# A nanobody against a metal-sensing transcriptional repressor

The target is a metal-sensing transcriptional repressor from Alphaproteobacteria.

Target sequence: MDNGELADRFRRIEQQIGEIRERVQSGHSKADILVAVHAAREVLALFGSDVIGDGITEELATTAASEDPNTRSQRLEALLDLLPYVAF

Starting nanobody, numbered sequentially along the chain: QVKLQQSGGGLVQPGGSLRLSCAASESISGIILMGWYRQAPGNQRELVATIFSNGRTIYADSVKGRFTISRDNAKNTVYLQMNNLEPGDTAVYYCNLKIIERGGAVEDYWGQGTQVTVSS

Computed backbone of the complex, before any changes:
Amino acid sequence: MDNGELADRFRRIEQQIGEIRERVQSGHSKADILVAVHAAREVLALFGSDVIGDGITEELATTAASEDPNTRSQRLEALLDLLPYVAF
Amino acid sequence: QVKLQQSGGGLVQPGGSLRLSCAASESISGIILMGWYRQAPGNQRELVATIFSNGRTIYADSVKGRFTISRDNAKNTVYLQMNNLEPGDTAVYYCNLKIIERGGAVEDYWGQGTQVTVSS
């Protein structure tokens, strides 16, 4: 994820936090506030999932280039252990 | 382009019932919630009911116990069952679909609106 993409992702996260703040400050219903909270949760979850996915892709590329089979095998096993916790 | 087509609505007496439906013209990925809003003349659009992607539901206090939101995942359709209708429920009802796109943008799709009138 390059710096431009990262800046856009943080801007979008901040937009969703702003939606929550605005609804609280404007006296919106609890239901309406929770809708905004849910949207913010989903944007953060997507960002976290993308960070993990980028890390996996980078580790696979580095591991594939490694000359040491033992290190390569250990890294791949560690990465595969993370997959059950990632929503793709 | 995805369209939300609403149906149902109309004129009903106090105490009556209506069922609204809202269907997406095609499958949409990234749906995080579906919901119903309403707007009476001179008022802001207000939340009525929401169903989240995990199946949980939230209702406005004014409709709890009388309205039920549900969805048919196979048909990409959301329903609002409205029972024991009151004159204060008179409004244009809009369905809403909220998605998260790649890159993290949150986008809303809105139906065309369906008039519900509760009057004797």
């Amino acid at each position: 994820m390059d710096n431009g993409e990262l800046a856009d992702r943080f801007r979008r996260i901040e937009q969703q936090i702003g939606e929550i703040r605005e609804r609280v400050q404007s006296g919106h219903s609890k239901a309406d506030i929770l809708v905004a909270v849910h949207a913010a949760r989903e944007v953060l979850a997507l960002f976290g999932s993308d960070v993990i996915g980028d890390g996996i892709t980078e580790e696979l590329a580095t591991t594939a280039a490694s000359e040491d089979p033992n290190t390569r095998s250990q890294r791949l096993e560690a990465l595969l252990d993370l997959l059950p916790y990632v929503a793709f | 382009q995805v369209k939300l087509q609403q149906s149902g609505g109309g004129l009903v007496q106090p105490g009556g019932s209506l069922r609204l439906s809202c269907a997406a013209s095609e499958s949409i990925s990234g749906i995080i919630l579906m919901g119903w809003y309403r707007q009476a003349p001179g008022n802001q659009r207000e939340l009525v009911a929401t169903i989240f992607s995990n199946g949980r539901t939230i209702y406005a206090d004014s409709v709890k116990g009388r309205f039920t939101i549900s969805r048919d995942n196979a048909k990409n359709t959301v329903y609002l069952q409205m029972n024991n209708l009151e004159p204060g429920d008179t409004a244009v009802y809009y369905c809403n679909l909220k998605i998260i796109e790649r890159g993290g943008a949150v986008e809303d799709y809105w139906g065309q609106g369906t008039q519900v009138t509760v009057s004797s």

All structures and binding outcomes here are computed predictions, and none has been tested by experiment.

## Candidate 1: Phe52Ile/Gly104Pro

The Phe52Ile/Gly104Pro change is predicted to hurt binding. In the binder's CDR2, isoleucine rests against the target's His38 as phenylalanine did. In CDR3, Gly104 lay lightly against the target's Arg9, Arg12, Val43 and Leu46, whereas proline only grazes Arg12 and Gln15.

The nanobody shifts and makes some new contacts, including a hydrogen bond from its Ser53 to the target's Glu42. However, it loses the backbone hydrogen bonds from its Ile32 to His38 and from its Gly103 to Arg9. Proline's rigid ring may reshape the loop, though the effects of the two changes cannot be separated.

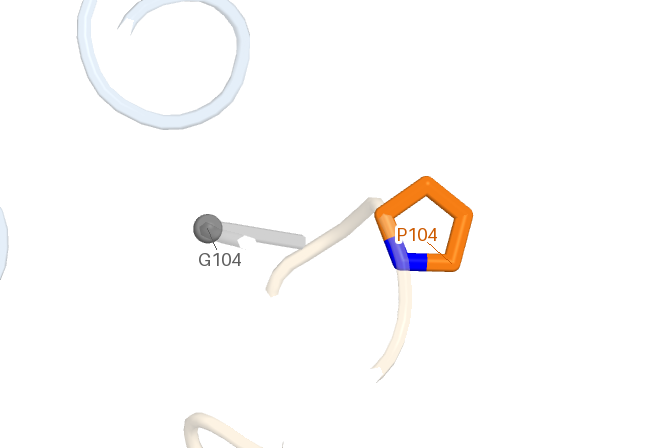
Gly104Pro, with the old binder laid onto the new pose and no target residue near enough to draw; close-ups show old side chains in gray, new ones in orange and target residues in blue. The close-ups each come from a single predicted structure, whose polar contacts are dashed; some don't hold up in repeat predictions, and the text doesn't count them.

## Candidate 2: Gly104Lys

By the model's reckoning, the Gly104Lys variant is a weaker binder than the best design so far, still the starting nanobody. The variant cannot be placed reliably on the target, so its contacts are unknown. A long, positive side chain plausibly fits poorly where glycine lay close to the target's Arg9 and Arg12.

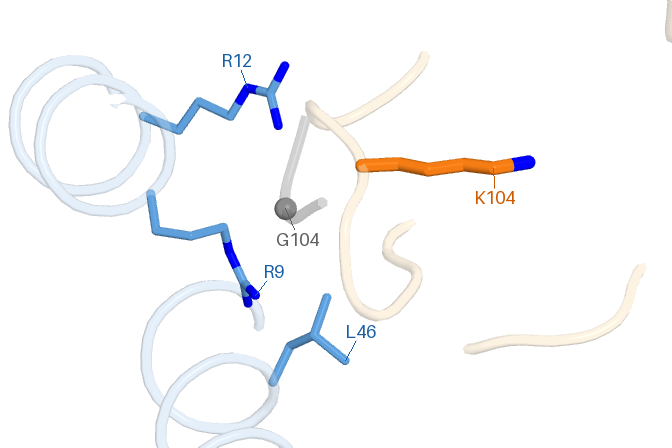
Gly104Lys laid onto the earlier design's pose, with the target's Arg9, Arg12 and Leu46.

## Candidate 3: Ile32Ala/Arg102Pro

With Ile32Ala/Arg102Pro, predicted binding is essentially unaffected. Ile32 in CDR1 lay against the target's Ala39 and Glu42 and made a backbone hydrogen bond to His38, while alanine keeps no lasting contact. In CDR3, Arg102 had no consistent partner, and proline just brushes the target's Arg9, Leu46 and Asp50.

The binder's Ile100 loses its hold on Val43 and Leu46, but its Ile31 moves against Glu42 and Leu46, and its Tyr37 hydrogen-bonds to Asp32. These gains may offset the losses. Neither change is kept.

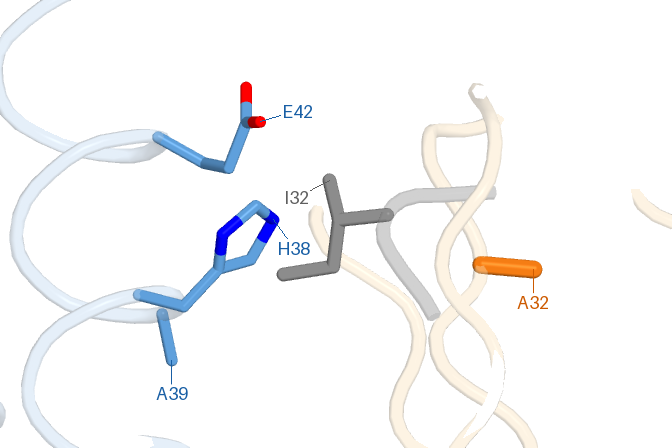
Ile32Ala, with the target's His38, Ala39 and Glu42.

## Candidate 4: Ile58Met/Gly103Tyr/Gly104Asp

For Ile58Met/Gly103Tyr/Gly104Asp, the predicted binding outlook is strongly negative. No trustworthy arrangement of the complex emerges. Before the changes, Ile58 in CDR2 sat against the target's Ala31 and Leu34, and the backbone of Gly103 hydrogen-bonded to Arg9 and Arg12. Replacing both CDR3 glycines may stop the loop from approaching so closely, but no single change can be blamed.

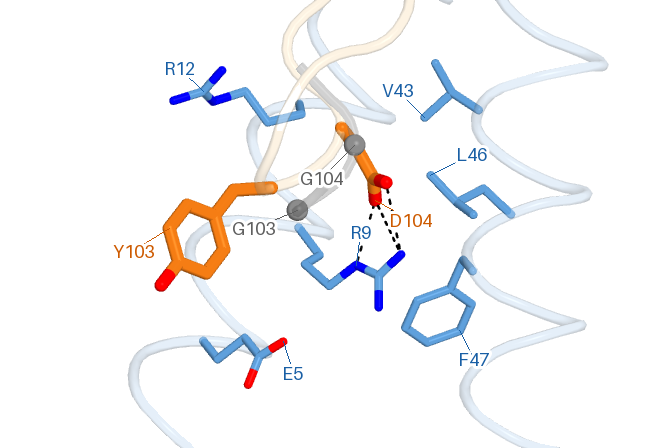
Gly103Tyr and Gly104Asp, with the target's Glu5, Arg9, Arg12, Val43, Leu46 and Phe47.

## Candidate 5: Phe52Trp

The Phe52Trp variant is expected to bind about as tightly as the best design so far. Tryptophan keeps the contact with the target's His38, and its larger ring also reaches Leu34. The site evidently has room for more bulk without rewarding it, and the starting design stays in place.

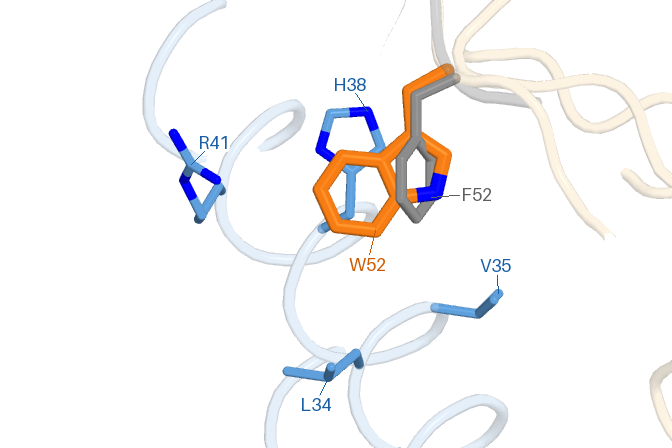
Phe52Trp, with the target's Leu34, Val35, His38 and Arg41.

## Candidate 6: Phe52Leu

The Phe52Leu change is predicted to help binding. Leucine lies against the target's His38 just as phenylalanine did, and the binder's neighbouring Ser53 gains a hydrogen bond to that histidine.

An aromatic ring is therefore unnecessary here. Leucine may preserve the nonpolar contact while letting CDR2 settle into a better hydrogen-bonding position. Isoleucine was tried only alongside Gly104Pro, so it offers no clean comparison. Phe52Leu is carried forward.

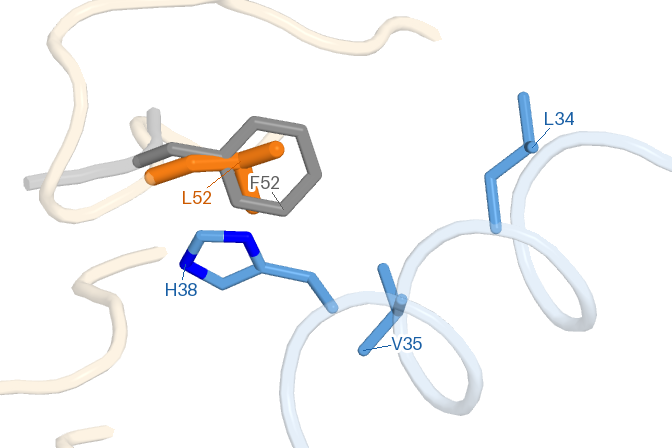
Phe52Leu, with the target's Leu34, Val35 and His38.

## Candidate 7: Lys98Arg

The model rates the Lys98Arg variant about as good a binder as the best design so far. Lys98 in CDR3 only skimmed the target's Ala39, and arginine brings its positive charge near the target's Arg23. That pairing offers no attraction, yet it carries no evident cost. Lysine stays.

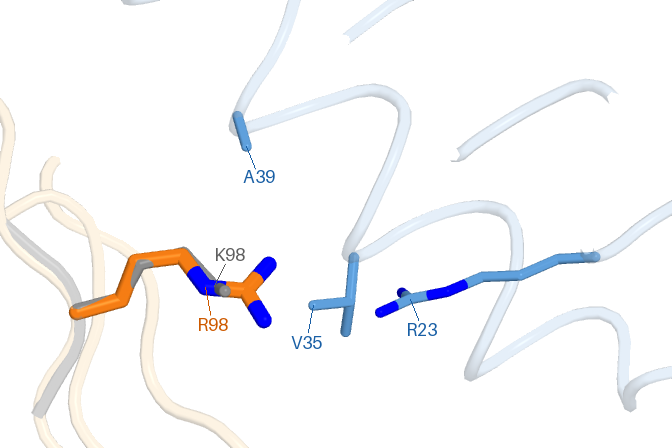
Lys98Arg, with the target's Arg23, Val35 and Ala39.

## Candidate 8: Thr57Leu/Ile100Leu/Gly103Asp

With Thr57Leu/Ile100Leu/Gly103Asp, predicted binding improves. Position 57 in CDR2 has no regular contact with the target before or after. In CDR3, Leu100 covers the target's Val43 and Leu46, as isoleucine did in the preceding best design, and also meets Glu42. Asp103 gives up glycine's backbone hydrogen bond to the target's Arg9, keeps the one to Arg12 and adds a salt bridge with Arg12.

A carboxylate is a natural partner for arginine, and leucine suits the nonpolar patch. Either could explain the gain, since no change is tested alone. All three are carried forward.

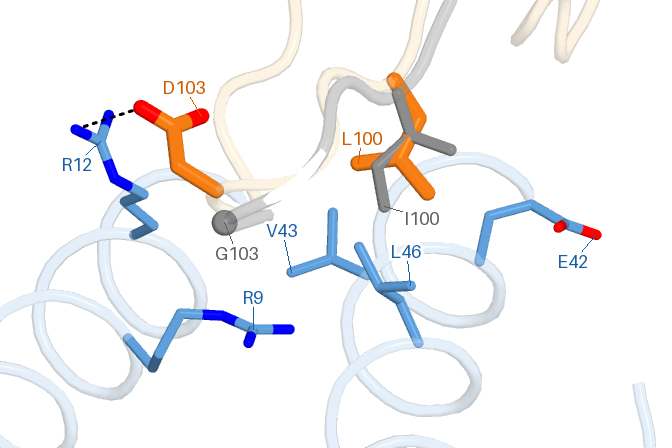
Ile100Leu and Gly103Asp, with the target's Arg9, Arg12, Glu42, Val43 and Leu46.

## Candidate 9: Lys98Arg

For Lys98Arg in this new background, the predicted binding outlook is neutral. The binder's lysine now also lies near the target's Arg23, so arginine merely exchanges one positive group for another. Any repulsion presumably remains, and the change is not adopted.

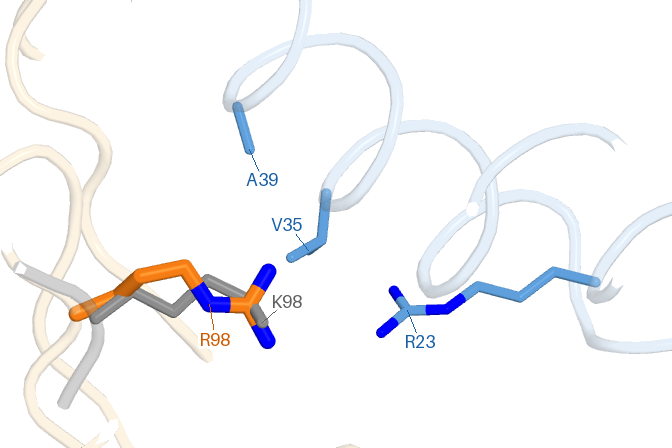
Lys98Arg, with the target's Arg23, Val35 and Ala39.

## Candidate 10: Leu33Asn/Ile58Leu

The Leu33Asn/Ile58Leu variant is predicted to bind more tightly than the best design so far. In CDR1, asparagine makes the same glancing contact with the target's Val35 that leucine did. In CDR2, Leu58 stays against the target's Leu34 but drops isoleucine's contact with Ala31. The contacts do not explain the improvement, and neither change can be singled out. Both are carried forward.

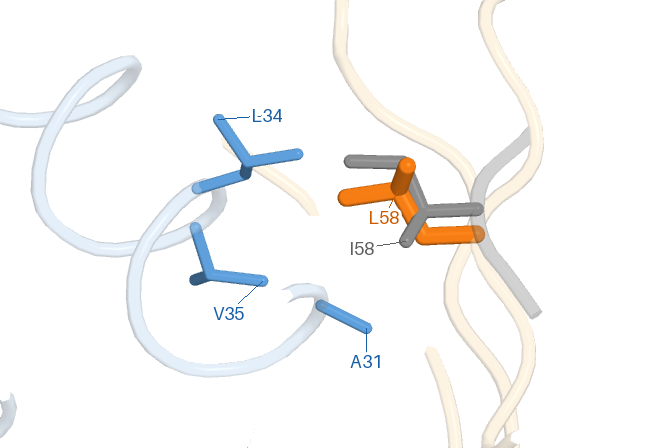
Ile58Leu, with the target's Ala31, Leu34 and Val35.

## Candidate 11: Thr50Phe/Gly104Phe

The Thr50Phe/Gly104Phe change is expected to hurt binding. Phe50 in CDR2 presses on the target's Val35, which threonine only brushed. Phe104 lies against the target's Arg9, Arg12, Val43, Leu46, Phe47 and Asp50, far more extensively than glycine.

Despite these and other new contacts, the binder loses a salt bridge that its Arg102 had by now formed with Asp50, and its Ala105 leaves Arg12. The ring at 104 may gain surface at the expense of the surrounding loop's fit, although Phe50 could also contribute. Both changes are dropped.

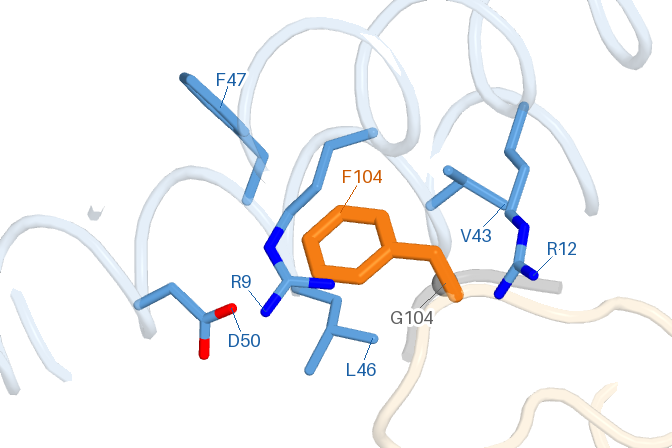
Gly104Phe, with the target's Arg9, Arg12, Val43, Leu46, Phe47 and Asp50.

## Candidate 12: Glu101Gly

By the model's reckoning, the Glu101Gly variant binds about as well as the best design so far. Either residue at this CDR3 position makes only marginal contact with the target's Leu46, and the binder's Asp103 gains some packing against Arg12. The glutamate side chain seems to contribute little, but removing it brings no advantage, so it stays.

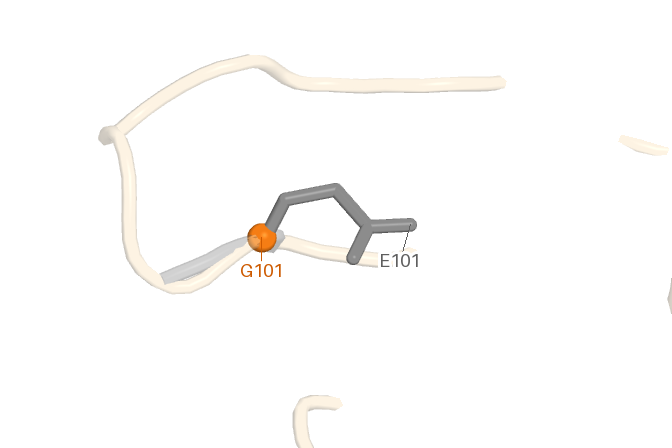
Glu101Gly, with no target residue near enough to draw.

## Candidate 13: Ser53Thr/Arg102Tyr/Asp103Ser

With Ser53Thr/Arg102Tyr/Asp103Ser, predicted binding suffers badly. Thr53 preserves the hydrogen bond to the target's His38, though the binder's Asn54 loses contact with that residue. In CDR3, Tyr102 makes a backbone hydrogen bond to the target's Arg9, and Ser103 makes them to Arg9 and Arg12. However, the salt bridges from Arg102 to Asp50 and from Asp103 to Arg12 both disappear.

Backbone hydrogen bonds seem a poor substitute for these charge pairs, though the share of each change is unknown. None is kept.

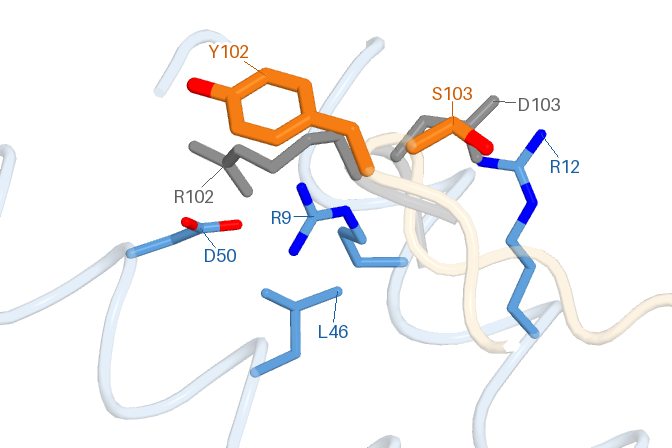
Arg102Tyr and Asp103Ser, with the target's Arg9, Arg12, Leu46 and Asp50.

## Candidate 14: Leu52Gly/Gly104Thr

For Leu52Gly/Gly104Thr, the predicted binding outlook is strongly negative. Glycine at 52 has no side chain to lay against the target's His38. Thr104 makes a backbone hydrogen bond to the target's Arg12, but the adjacent Asp103 loses its salt bridge to that arginine. The binder's Tyr37 also stops packing against Asp32, while its Lys98 gains contact with Val35. Both CDR2 and CDR3 are disturbed, so either change could be responsible, and both are discarded.

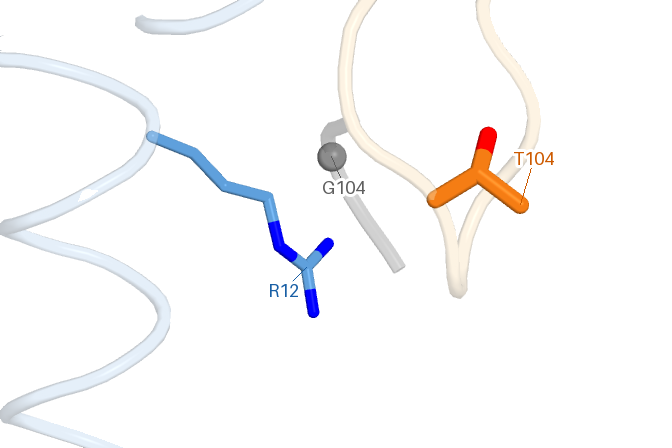
Gly104Thr, with the old binder laid onto the new pose and the target's Arg12 drawn.

## Candidate 15: Leu58Tyr

The Leu58Tyr variant is predicted to bind less tightly than the best design so far. Tyrosine keeps the contact with the target's Leu34 and adds Ala31, so lost contacts do not account for the result. This nonpolar spot may suit a compact aliphatic side chain better than a rigid ring with a hydroxyl group. Leu58 stays.

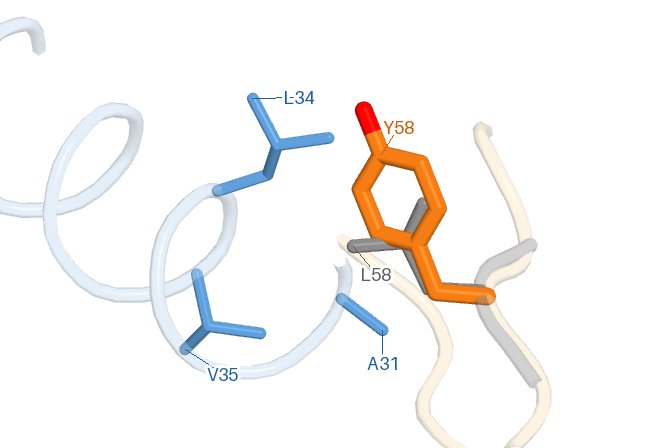
Leu58Tyr, with the target's Ala31, Leu34 and Val35.

## Candidate 16: Asn54Pro/Leu100Thr

The Asn54Pro/Leu100Thr change is predicted to hurt binding. Proline in CDR2 loses asparagine's contact with the target's His38, and the binder's Ser53 now bonds to that histidine through a backbone hydrogen bond in place of its earlier one. Thr100 scarcely reaches the target's Val43 and Leu46 and no longer meets Glu42. Threonine is shorter and more polar than leucine and probably covers this patch less well, though the proline may share the cost. Neither change is kept.

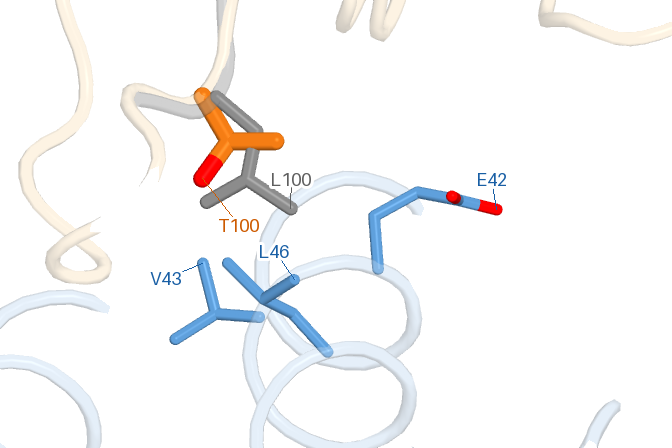
Leu100Thr, with the target's Glu42, Val43 and Leu46.

## Candidate 17: Lys98Leu/Gly104Leu/Val106Glu

The model rates the Lys98Leu/Gly104Leu/Val106Glu variant a much weaker binder than the best design so far. Leu98 removes the positive charge near the target's Arg23 but finds no partner. Leu104 pushes against the target's Arg9, Arg12, Ile13, Val43, Leu46 and Phe47. Glu106 replaces valine's packing against Gln16 with faint contacts to Gln16, Ala39 and Val43.

Farther away, the binder's Ile32 loses contact with Glu42 and its Tyr37 stops packing against Asp32. Bulk at 104 may pry the surfaces apart, and a charge may sit poorly at 106, but these effects are not isolated. The changes are dropped.

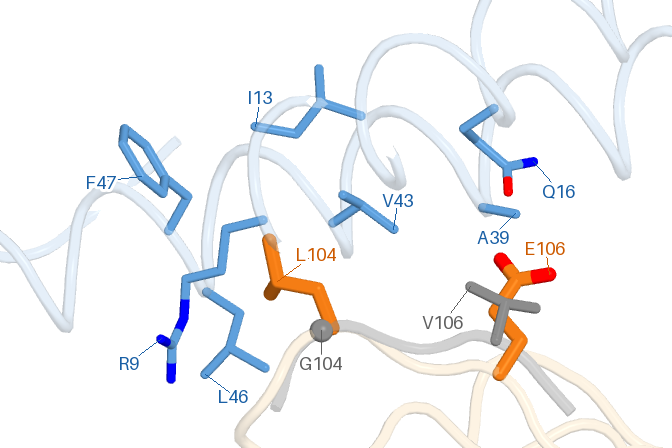
Gly104Leu and Val106Glu, with the target's Arg9, Ile13, Gln16, Ala39, Val43, Leu46 and Phe47.

## The final design

The best design overall is candidate 10, which carries Leu33Asn/Phe52Leu/Thr57Leu/Ile58Leu/Ile100Leu/Gly103Asp. It is predicted to bind far better than the starting nanobody, and its interface is modelled with confidence.

Final sequence: QVKLQQSGGGLVQPGGSLRLSCAASESISGIINMGWYRQAPGNQRELVATILSNGRLLYADSVKGRFTISRDNAKNTVYLQMNNLEPGDTAVYYCNLKILERDGAVEDYWGQGTQVTVSS

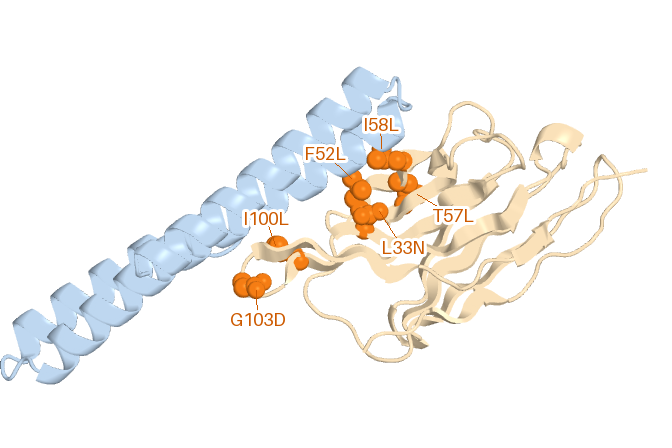
The whole final complex, with the target in pale blue, the binder in pale orange and the side chains that differ from the start as orange spheres.

## What this target wants from a binder

The predictions favor medium-sized aliphatic side chains against the target's helices: the binder's Leu52 on His38, Leu58 on Leu34, and Leu100 on Glu42, Val43 and Leu46. Of these, only Leu52 shows a benefit in isolation. The target's His38 also takes hydrogen bonds from Ser53 and the Ile32 backbone, and contact from Asn54. The framework contributes too, with Tyr37 hydrogen-bonding to the target's Asp32 and Leu47 resting on Ala31 and Asp32.

In CDR3, the predictions favor complementary charges, with Asp103 facing the target's Arg12 and Arg102 facing its Asp50. Small nonpolar residues follow, Ala105 against Arg12 and Val106 against Gln16. Position 104 is best left as glycine, probably for its small size and flexibility. Every candidate replacing it fares worse, although only lysine is tried alone.

The predictions argue against tyrosine at 58 and, less directly, against shrinking the side chains at 52 and 100 or giving up the salt bridges. Enlarging a side chain simply to touch more of the target is a poor guide, since none of the candidates with a new aromatic ring improves predicted binding.